# Nanobody edits against a Thermoplasmatales metallopeptidase domain-containing protein

The target is the polyvalent protein metallopeptidase domain-containing protein from Thermoplasmatales, possibly a single domain of it.

Target sequence: MKIPEEYEDVLHTLIHEMSHARLDHLNRKDIPYGIGEAEAELSTYLVGQHFGYHFKDESAAYMKGWLDNAKQEGHTLSNENLDRAMNNARHIIQDINAQLETKK

Starting nanobody, numbered sequentially along the chain: EVQLVESGGGLVQPGGSLRLSCAASGSIFNIIAKAWYRQAPGKGRELVAGIYIGGPTSYADSVKGRFTISRDNAKNTLYLQMNSLRPEDTAVYYCAFASVNRVTRRFPLYWGQGTLVTVSS

Every structure and binding effect described here is predicted by computation, not measured.

## N30I and T57I

Binder N30, in CDR1, rests against target L100, while T57, in CDR2, grazes target A21. Compared with the starting design, N30I and T57I are predicted to produce tighter binding.

I30 covers both target Q99 and L100, whereas I57 stays peripheral. Elsewhere, binder L47 gains target L14, F29 leaves target K104, and R105 loses its hydrogen bond to target H50. A nonpolar neighbor for L100 plausibly helps, though neither edit is tested alone. Both are carried forward in the template, the best design so far, on which each new variant is built.

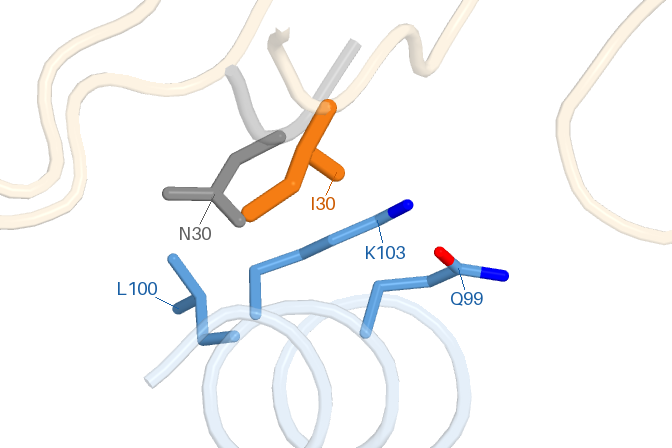
N30I near target Q99, L100 and K103, with the old side chain gray, the new one orange and target residues blue. Dashes in these pictures mark polar contacts in a single prediction; the discussion ignores those that don't recur across predictions.

## Y52L and S58N

In CDR2, binder Y52 lies across target E17, M18 and A21, and S58 skims E17. When Y52L and S58N are applied, contact with the target should weaken greatly.

The variant has no reliable docked position, so its contacts cannot be read. Leucine may be a poor substitute for a broad ring spanning a helix surface, but S58N could also contribute. The template stands.

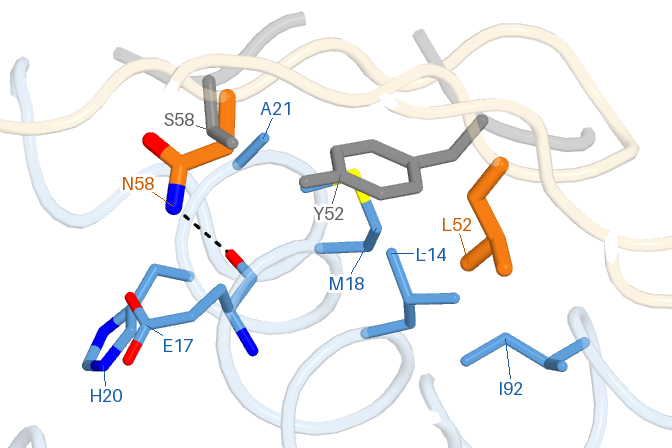
Y52L and S58N near target E17, M18 and A21.

## R102L and L109V

In CDR3, binder R102 leans on target L100 and hydrogen-bonds to its backbone, while L109 meets target Y7 and V10. Here R102L and L109V lower predicted binding.

The binder shifts. L102 touches target F51 and L100 but has no side-chain donor for the bond, and V109 trades its old partners for target L11. Binder V100 also loses target I96 and L100. These losses apparently outweigh the new contacts, and neither edit is kept.

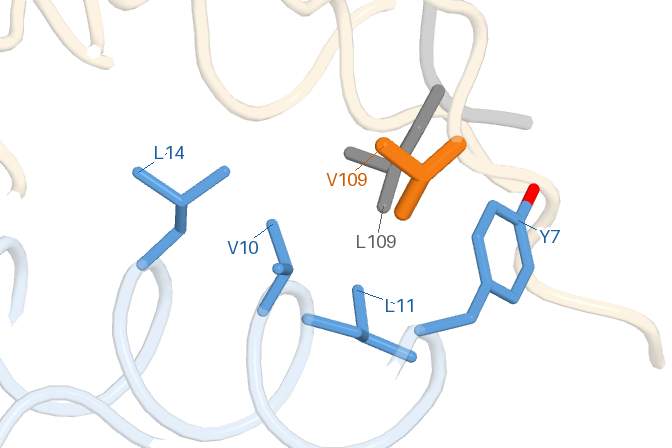
L109V among target Y7, V10, L11 and L14.

## I53Y and F107N

Binder I53, in CDR2, contacts target D95 and I96 and bonds through its backbone to target R22. Binder F107, in CDR3, nestles among target L11, I15, F51 and Y53, with backbone hydrogen bonds to target Y7 and Y53. With I53Y and F107N, predicted binding deteriorates sharply versus the template.

The pose moves, and the new tyrosine adds a bond to the target D95 backbone and contact with Q99. N107, however, retains only a contact with target Y7. A small polar amide probably cannot replace a ring in this hydrophobic cluster. The pair is discarded.

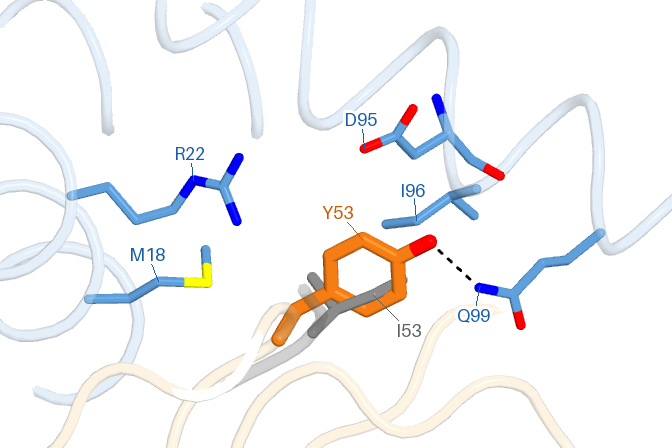
I53Y near target R22, D95, I96 and Q99.

## I32D and F107L

Binder I32, in CDR1, touches target I96, and F107 occupies the hydrophobic cluster. The computed effect of I32D with F107L is unfavorable for binding.

D32 still meets target I96, placing a charge against a nonpolar side chain. L107 keeps target F51 and the backbone bond to target Y53, but loses L11, I15 and the bond to Y7. Either the charge or the poorer filling could be responsible. The template is unchanged.

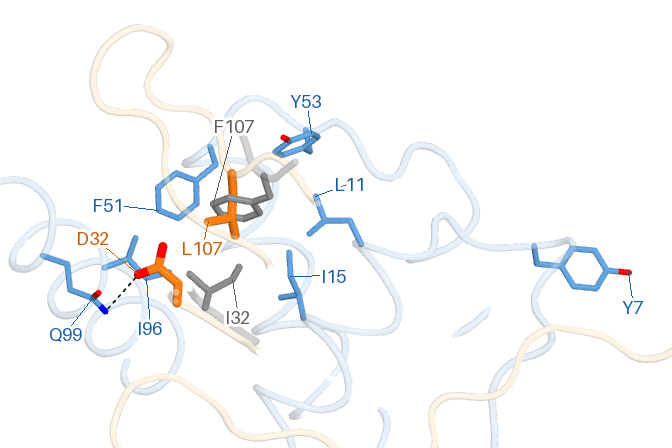
F107L and I32D near target L11, I15, F51, Y53 and I96.

## I53V and V100I

Binder I53 engages target R22, D95 and I96, while V100, in CDR3, sits against target I96 and L100. Relative to the template, I53V and V100I are expected to produce looser binding.

I100 adds target F51, but V53 holds only target D95, losing I96 and the R22 bond. Shortening this side chain may cost more than lengthening the other returns. The variant is set aside.

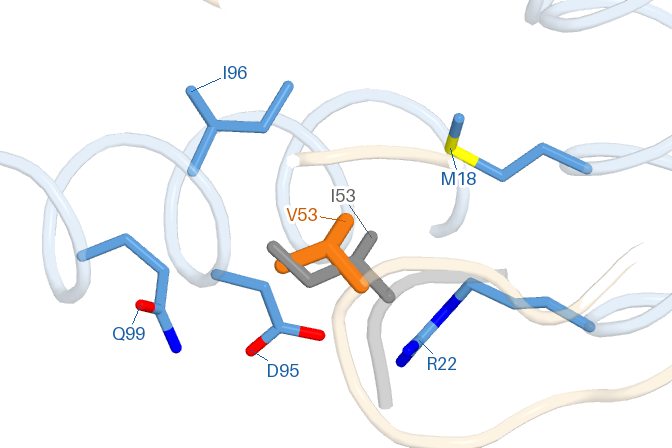
I53V near target R22, D95 and I96.

## G54S and R106Y

Binder G54, in CDR2, brushes target R22. Binder R106, in CDR3, lies against target Y53 and bonds to the target G52 backbone. Once G54S and R106Y are applied, the modelled association weakens.

S54 gains a hydrogen bond to target D95, but neighboring binder I53 loses its bond to R22. Y106 only skims target Y7 and Y53. Arginine's flexible reach may suit this target loop better than a rigid ring. Neither edit is retained.

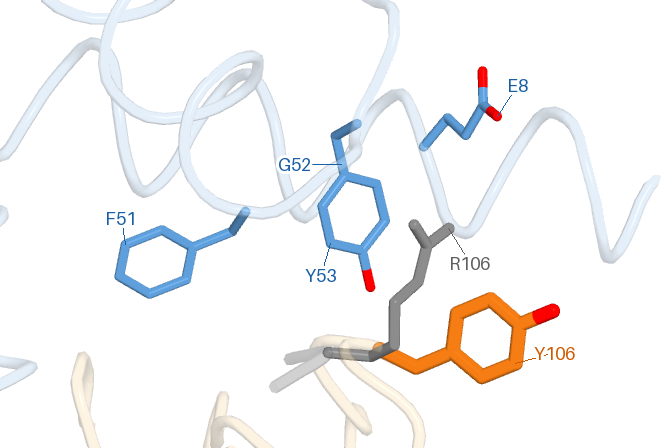
R106Y near target F51, G52 and Y53.

## I30V and F107Y

Binder I30 covers target Q99 and L100, and F107 joins the cluster that includes target I15. Here I30V and F107Y reduce predicted binding.

V30 keeps both partners and adds target I96. Y107 loses target I15 and both backbone bonds, while binder V100 and R102 lose contacts around target L100. The added hydroxyl may fit poorly in nonpolar surroundings and displace CDR3. The template stands.

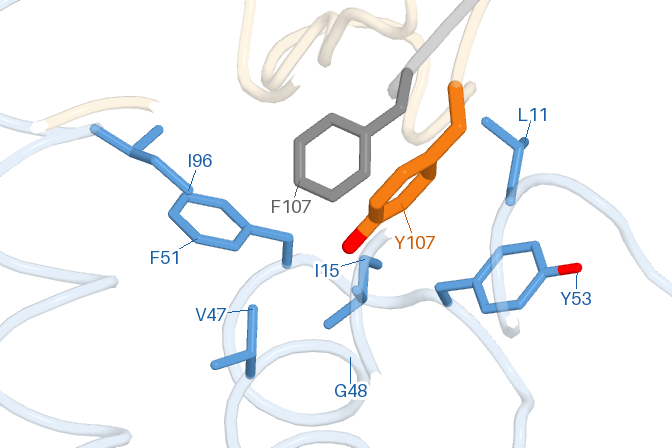
F107Y among target L11, I15, F51 and Y53.

## Y52E and P108V

Binder Y52 spans target E17, M18 and A21, and P108, in CDR3, lightly meets target Y7. With Y52E and P108V, computed binding falls far below that of the template.

No dependable pose emerges. Glutamate removes the ring and could repel target E17, while losing proline may loosen CDR3. Both edits are dropped.

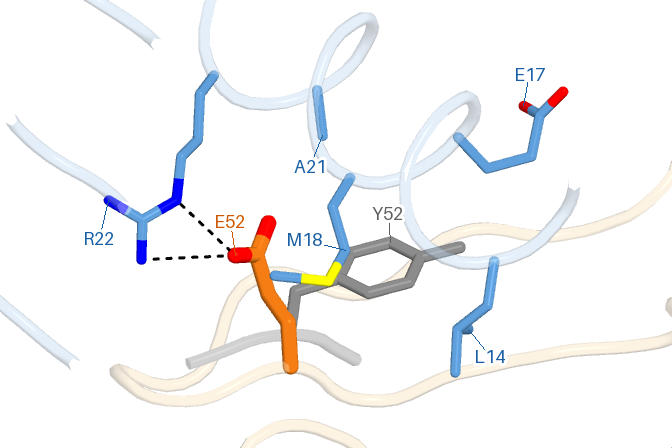
Y52E near target E17, M18 and A21.

## Y52I and I53V

Binder Y52 covers the target helix around M18, and I53 bridges target R22, D95 and I96. The predicted effect of Y52I with I53V is strongly unfavorable for binding.

The binder's placement becomes uncertain. I53V appeared earlier in a variant that still docked, so suspicion falls on Y52I: hydrophobicity without the ring's shape seems insufficient. The template is retained.

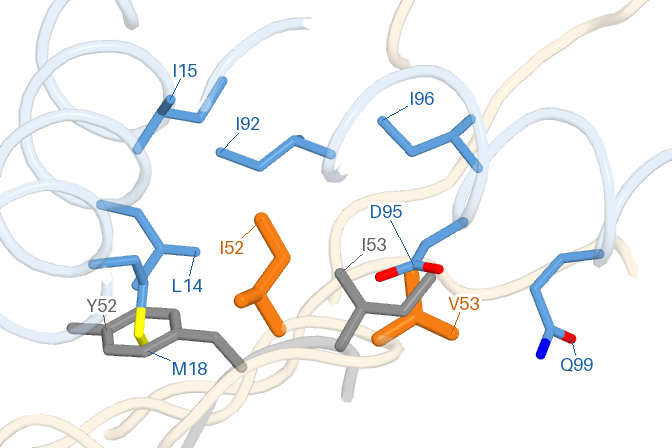
I53V and Y52I near target L14, M18, D95 and I96.

## Y52K and F107V

Binder Y52 contacts target E17, M18 and A21, and F107 contacts target L11, I15, F51 and Y53. Against the template, Y52K and F107V are predicted to give much looser binding.

The model cannot settle on a pose. Lysine could in principle pair with target E17, but removing both aromatic rings probably sacrifices too much fitted surface. Neither edit is carried forward.

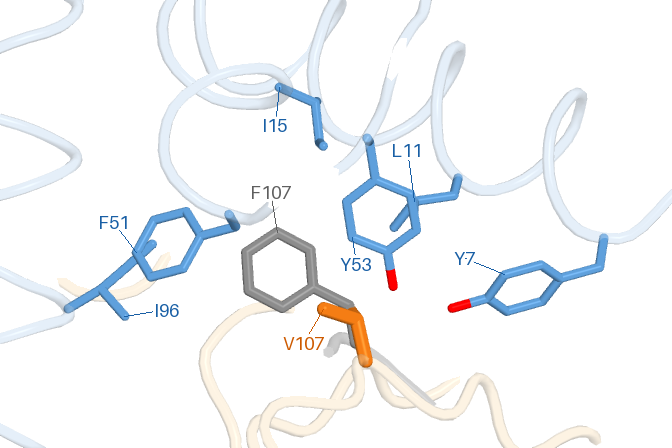
F107V, with the variant laid onto the earlier design's pose, near target L11, I15, F51 and Y53.

## P56H and N101M

Binder P56, in CDR2, rests on target A21 and R22, while N101, in CDR3, grazes target L100. When P56H and N101M are applied, contact with the target should weaken.

Both new residues keep the same partners, so the contacts do not explain the decline. The template stays as it is.

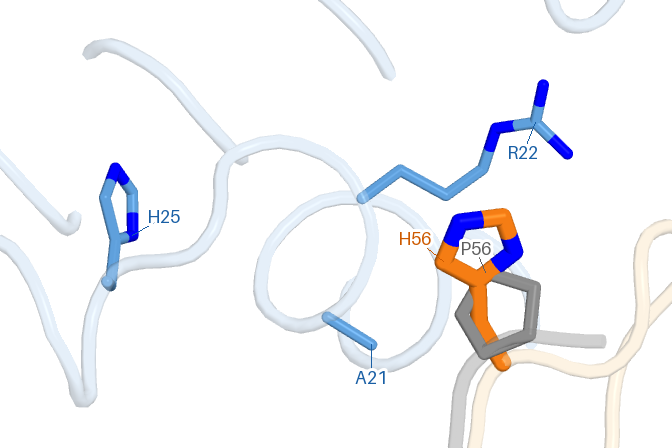
P56H near target A21, R22 and H25.

## I32F and S58N

Binder I32 touches target I96, and S58 lies at the margin of target E17. Here I32F and S58N lower predicted binding substantially.

F32 extends to target L11, I15 and M18, and N58 hydrogen-bonds to target E17 and touches A21. Yet binder L47 loses target L14, V100 loses target L100, and R102 gives up its bond to that residue's backbone. The new contacts may come at the expense of the surrounding fit. The pair is rejected.

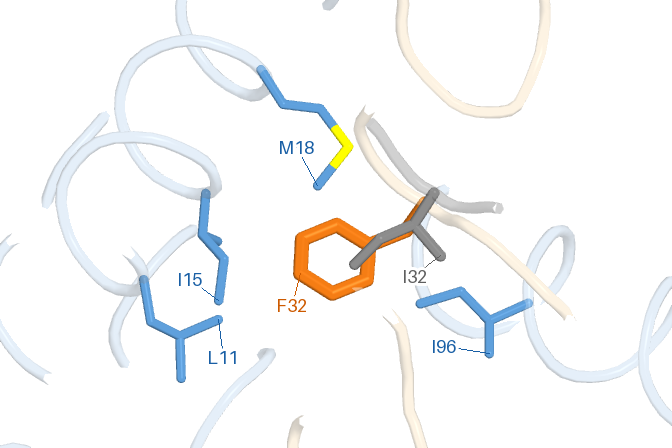
I32F among target L11, I15, M18 and I96.

## I32T and S58R

Binder I32 offers a nonpolar surface to target I96, and S58 has only glancing contact with target E17. With I32T and S58R, modelled binding deteriorates severely.

No trustworthy pose is found. Threonine adds polarity beside target I96, and arginine may be too bulky despite a charge that complements E17. The template is unchanged.

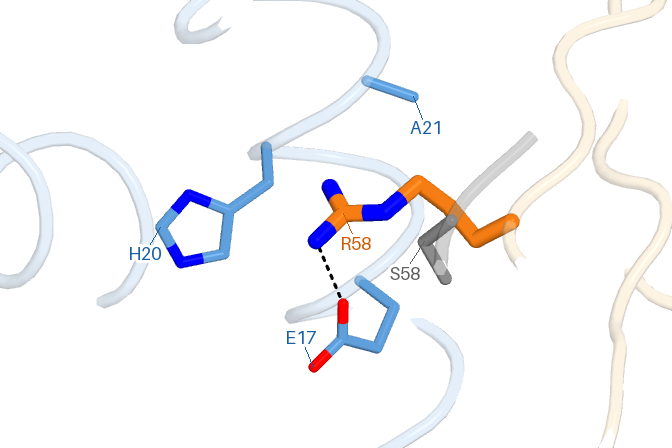
S58R near target E17, H20 and A21.

## F29E and A98L

Binder F29, in CDR1, has no steady partner on the target, and A98, in CDR3, only just reaches target L14. The computed effect of F29E with A98L is favorable for binding.

E29 likewise makes no lasting contact, but L98 fits against target L11 and L14, and binder R106 gains a hydrogen bond to target Y53. Filling space beside two leucines is the likelier explanation, although the edits are not separated. Both enter the template.

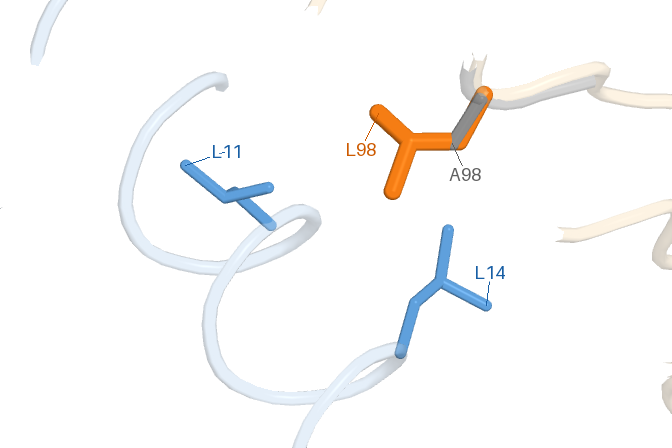
A98L against target L11 and L14.

## P56S and S58T

Binder P56 meets target A21 and R22, while S58 skims target E17. Compared with the updated template, P56S and S58T are predicted to produce roughly equivalent binding.

S56 keeps only a faint contact with target A21, whereas T58 settles against E17 and A21. The loss and gain may cancel. Neither edit is adopted.

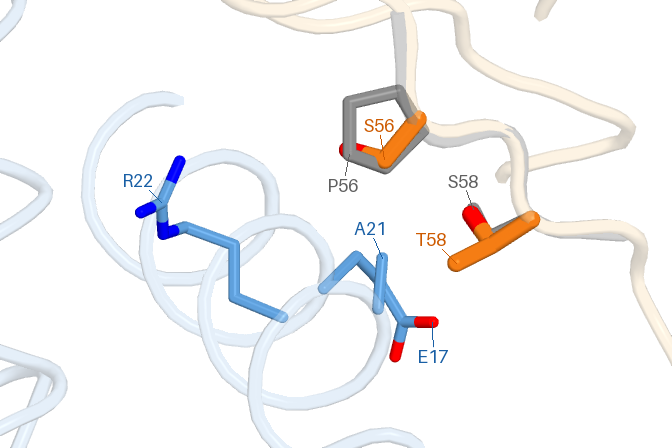
P56S and S58T near target E17, A21 and R22.

## P56S and V100I

Binder P56 lies on target A21 and R22, and V100 on target I96 and L100. When P56S and V100I are applied, contact with the target should persist at about the same strength.

S56 holds target A21 and I100 adds target F51, but binder I53 loses its bond to target R22 and F107 loses target I15. V100I appears tolerated here, which hints that I53V caused the earlier decline when the two were paired. The template stands.

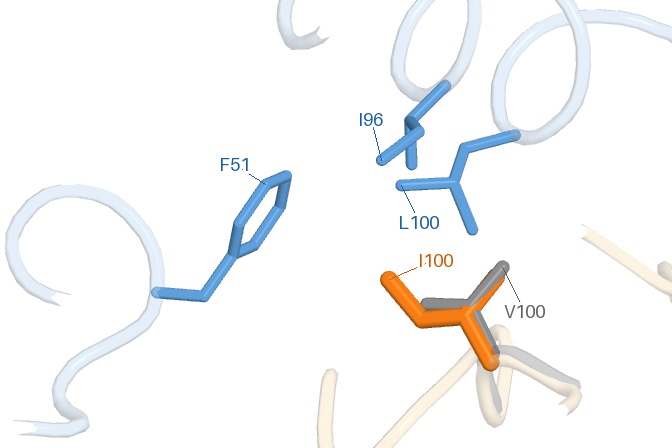
V100I among target F51, I96 and L100.

## The resulting design

The best design carries F29E, N30I, T57I and A98L. It is predicted to bind far better than the starting nanobody, with moderate confidence in the modelled interface.

Final sequence: EVQLVESGGGLVQPGGSLRLSCAASGSIEIIIAKAWYRQAPGKGRELVAGIYIGGPISYADSVKGRFTISRDNAKNTLYLQMNSLRPEDTAVYYCAFLSVNRVTRRFPLYWGQGTLVTVSS

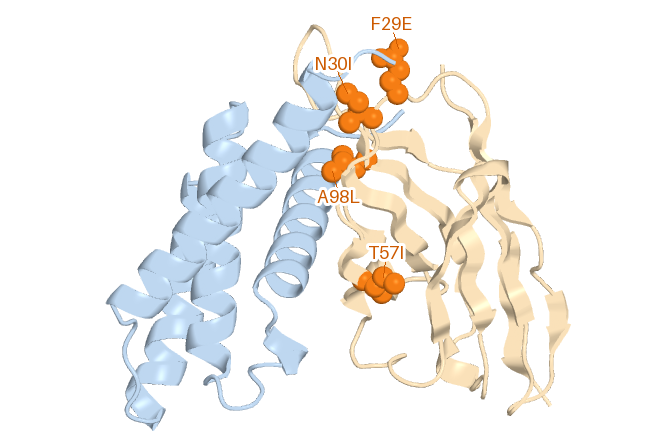
The whole final complex, with the target pale blue, the binder pale orange and side chains that differ from the start as orange spheres.

## What the predictions favor

The predictions favor two aromatic anchors in the binder: Y52 across target E17, M18 and A21, and F107 among target L11, I15, F51 and Y53. Every variant replacing either fares worse, although each also carries a second edit.

Around these anchors, the target's helices appear to prefer medium-sized aliphatic side chains. Binder I30 meets target Q99 and L100, I32 and I53 meet target I96, L98 meets target L11 and L14, and L109 meets target Y7 and V10. Binder framework residues Y37, L47 and W111 extend this surface over target V10 and L14. At the edges, binder R102 and R106 supply long hydrogen-bond donors for the target L100 backbone and target Y53.

Binder positions 56, 58 and 100 tolerate modest changes such as P56S, S58T and V100I in the pairs tried. The predictions argue against replacing the anchors, shortening I53 or L109, putting polar or bulky residues at binder position 32, and gaining local contacts at the cost of the established fit.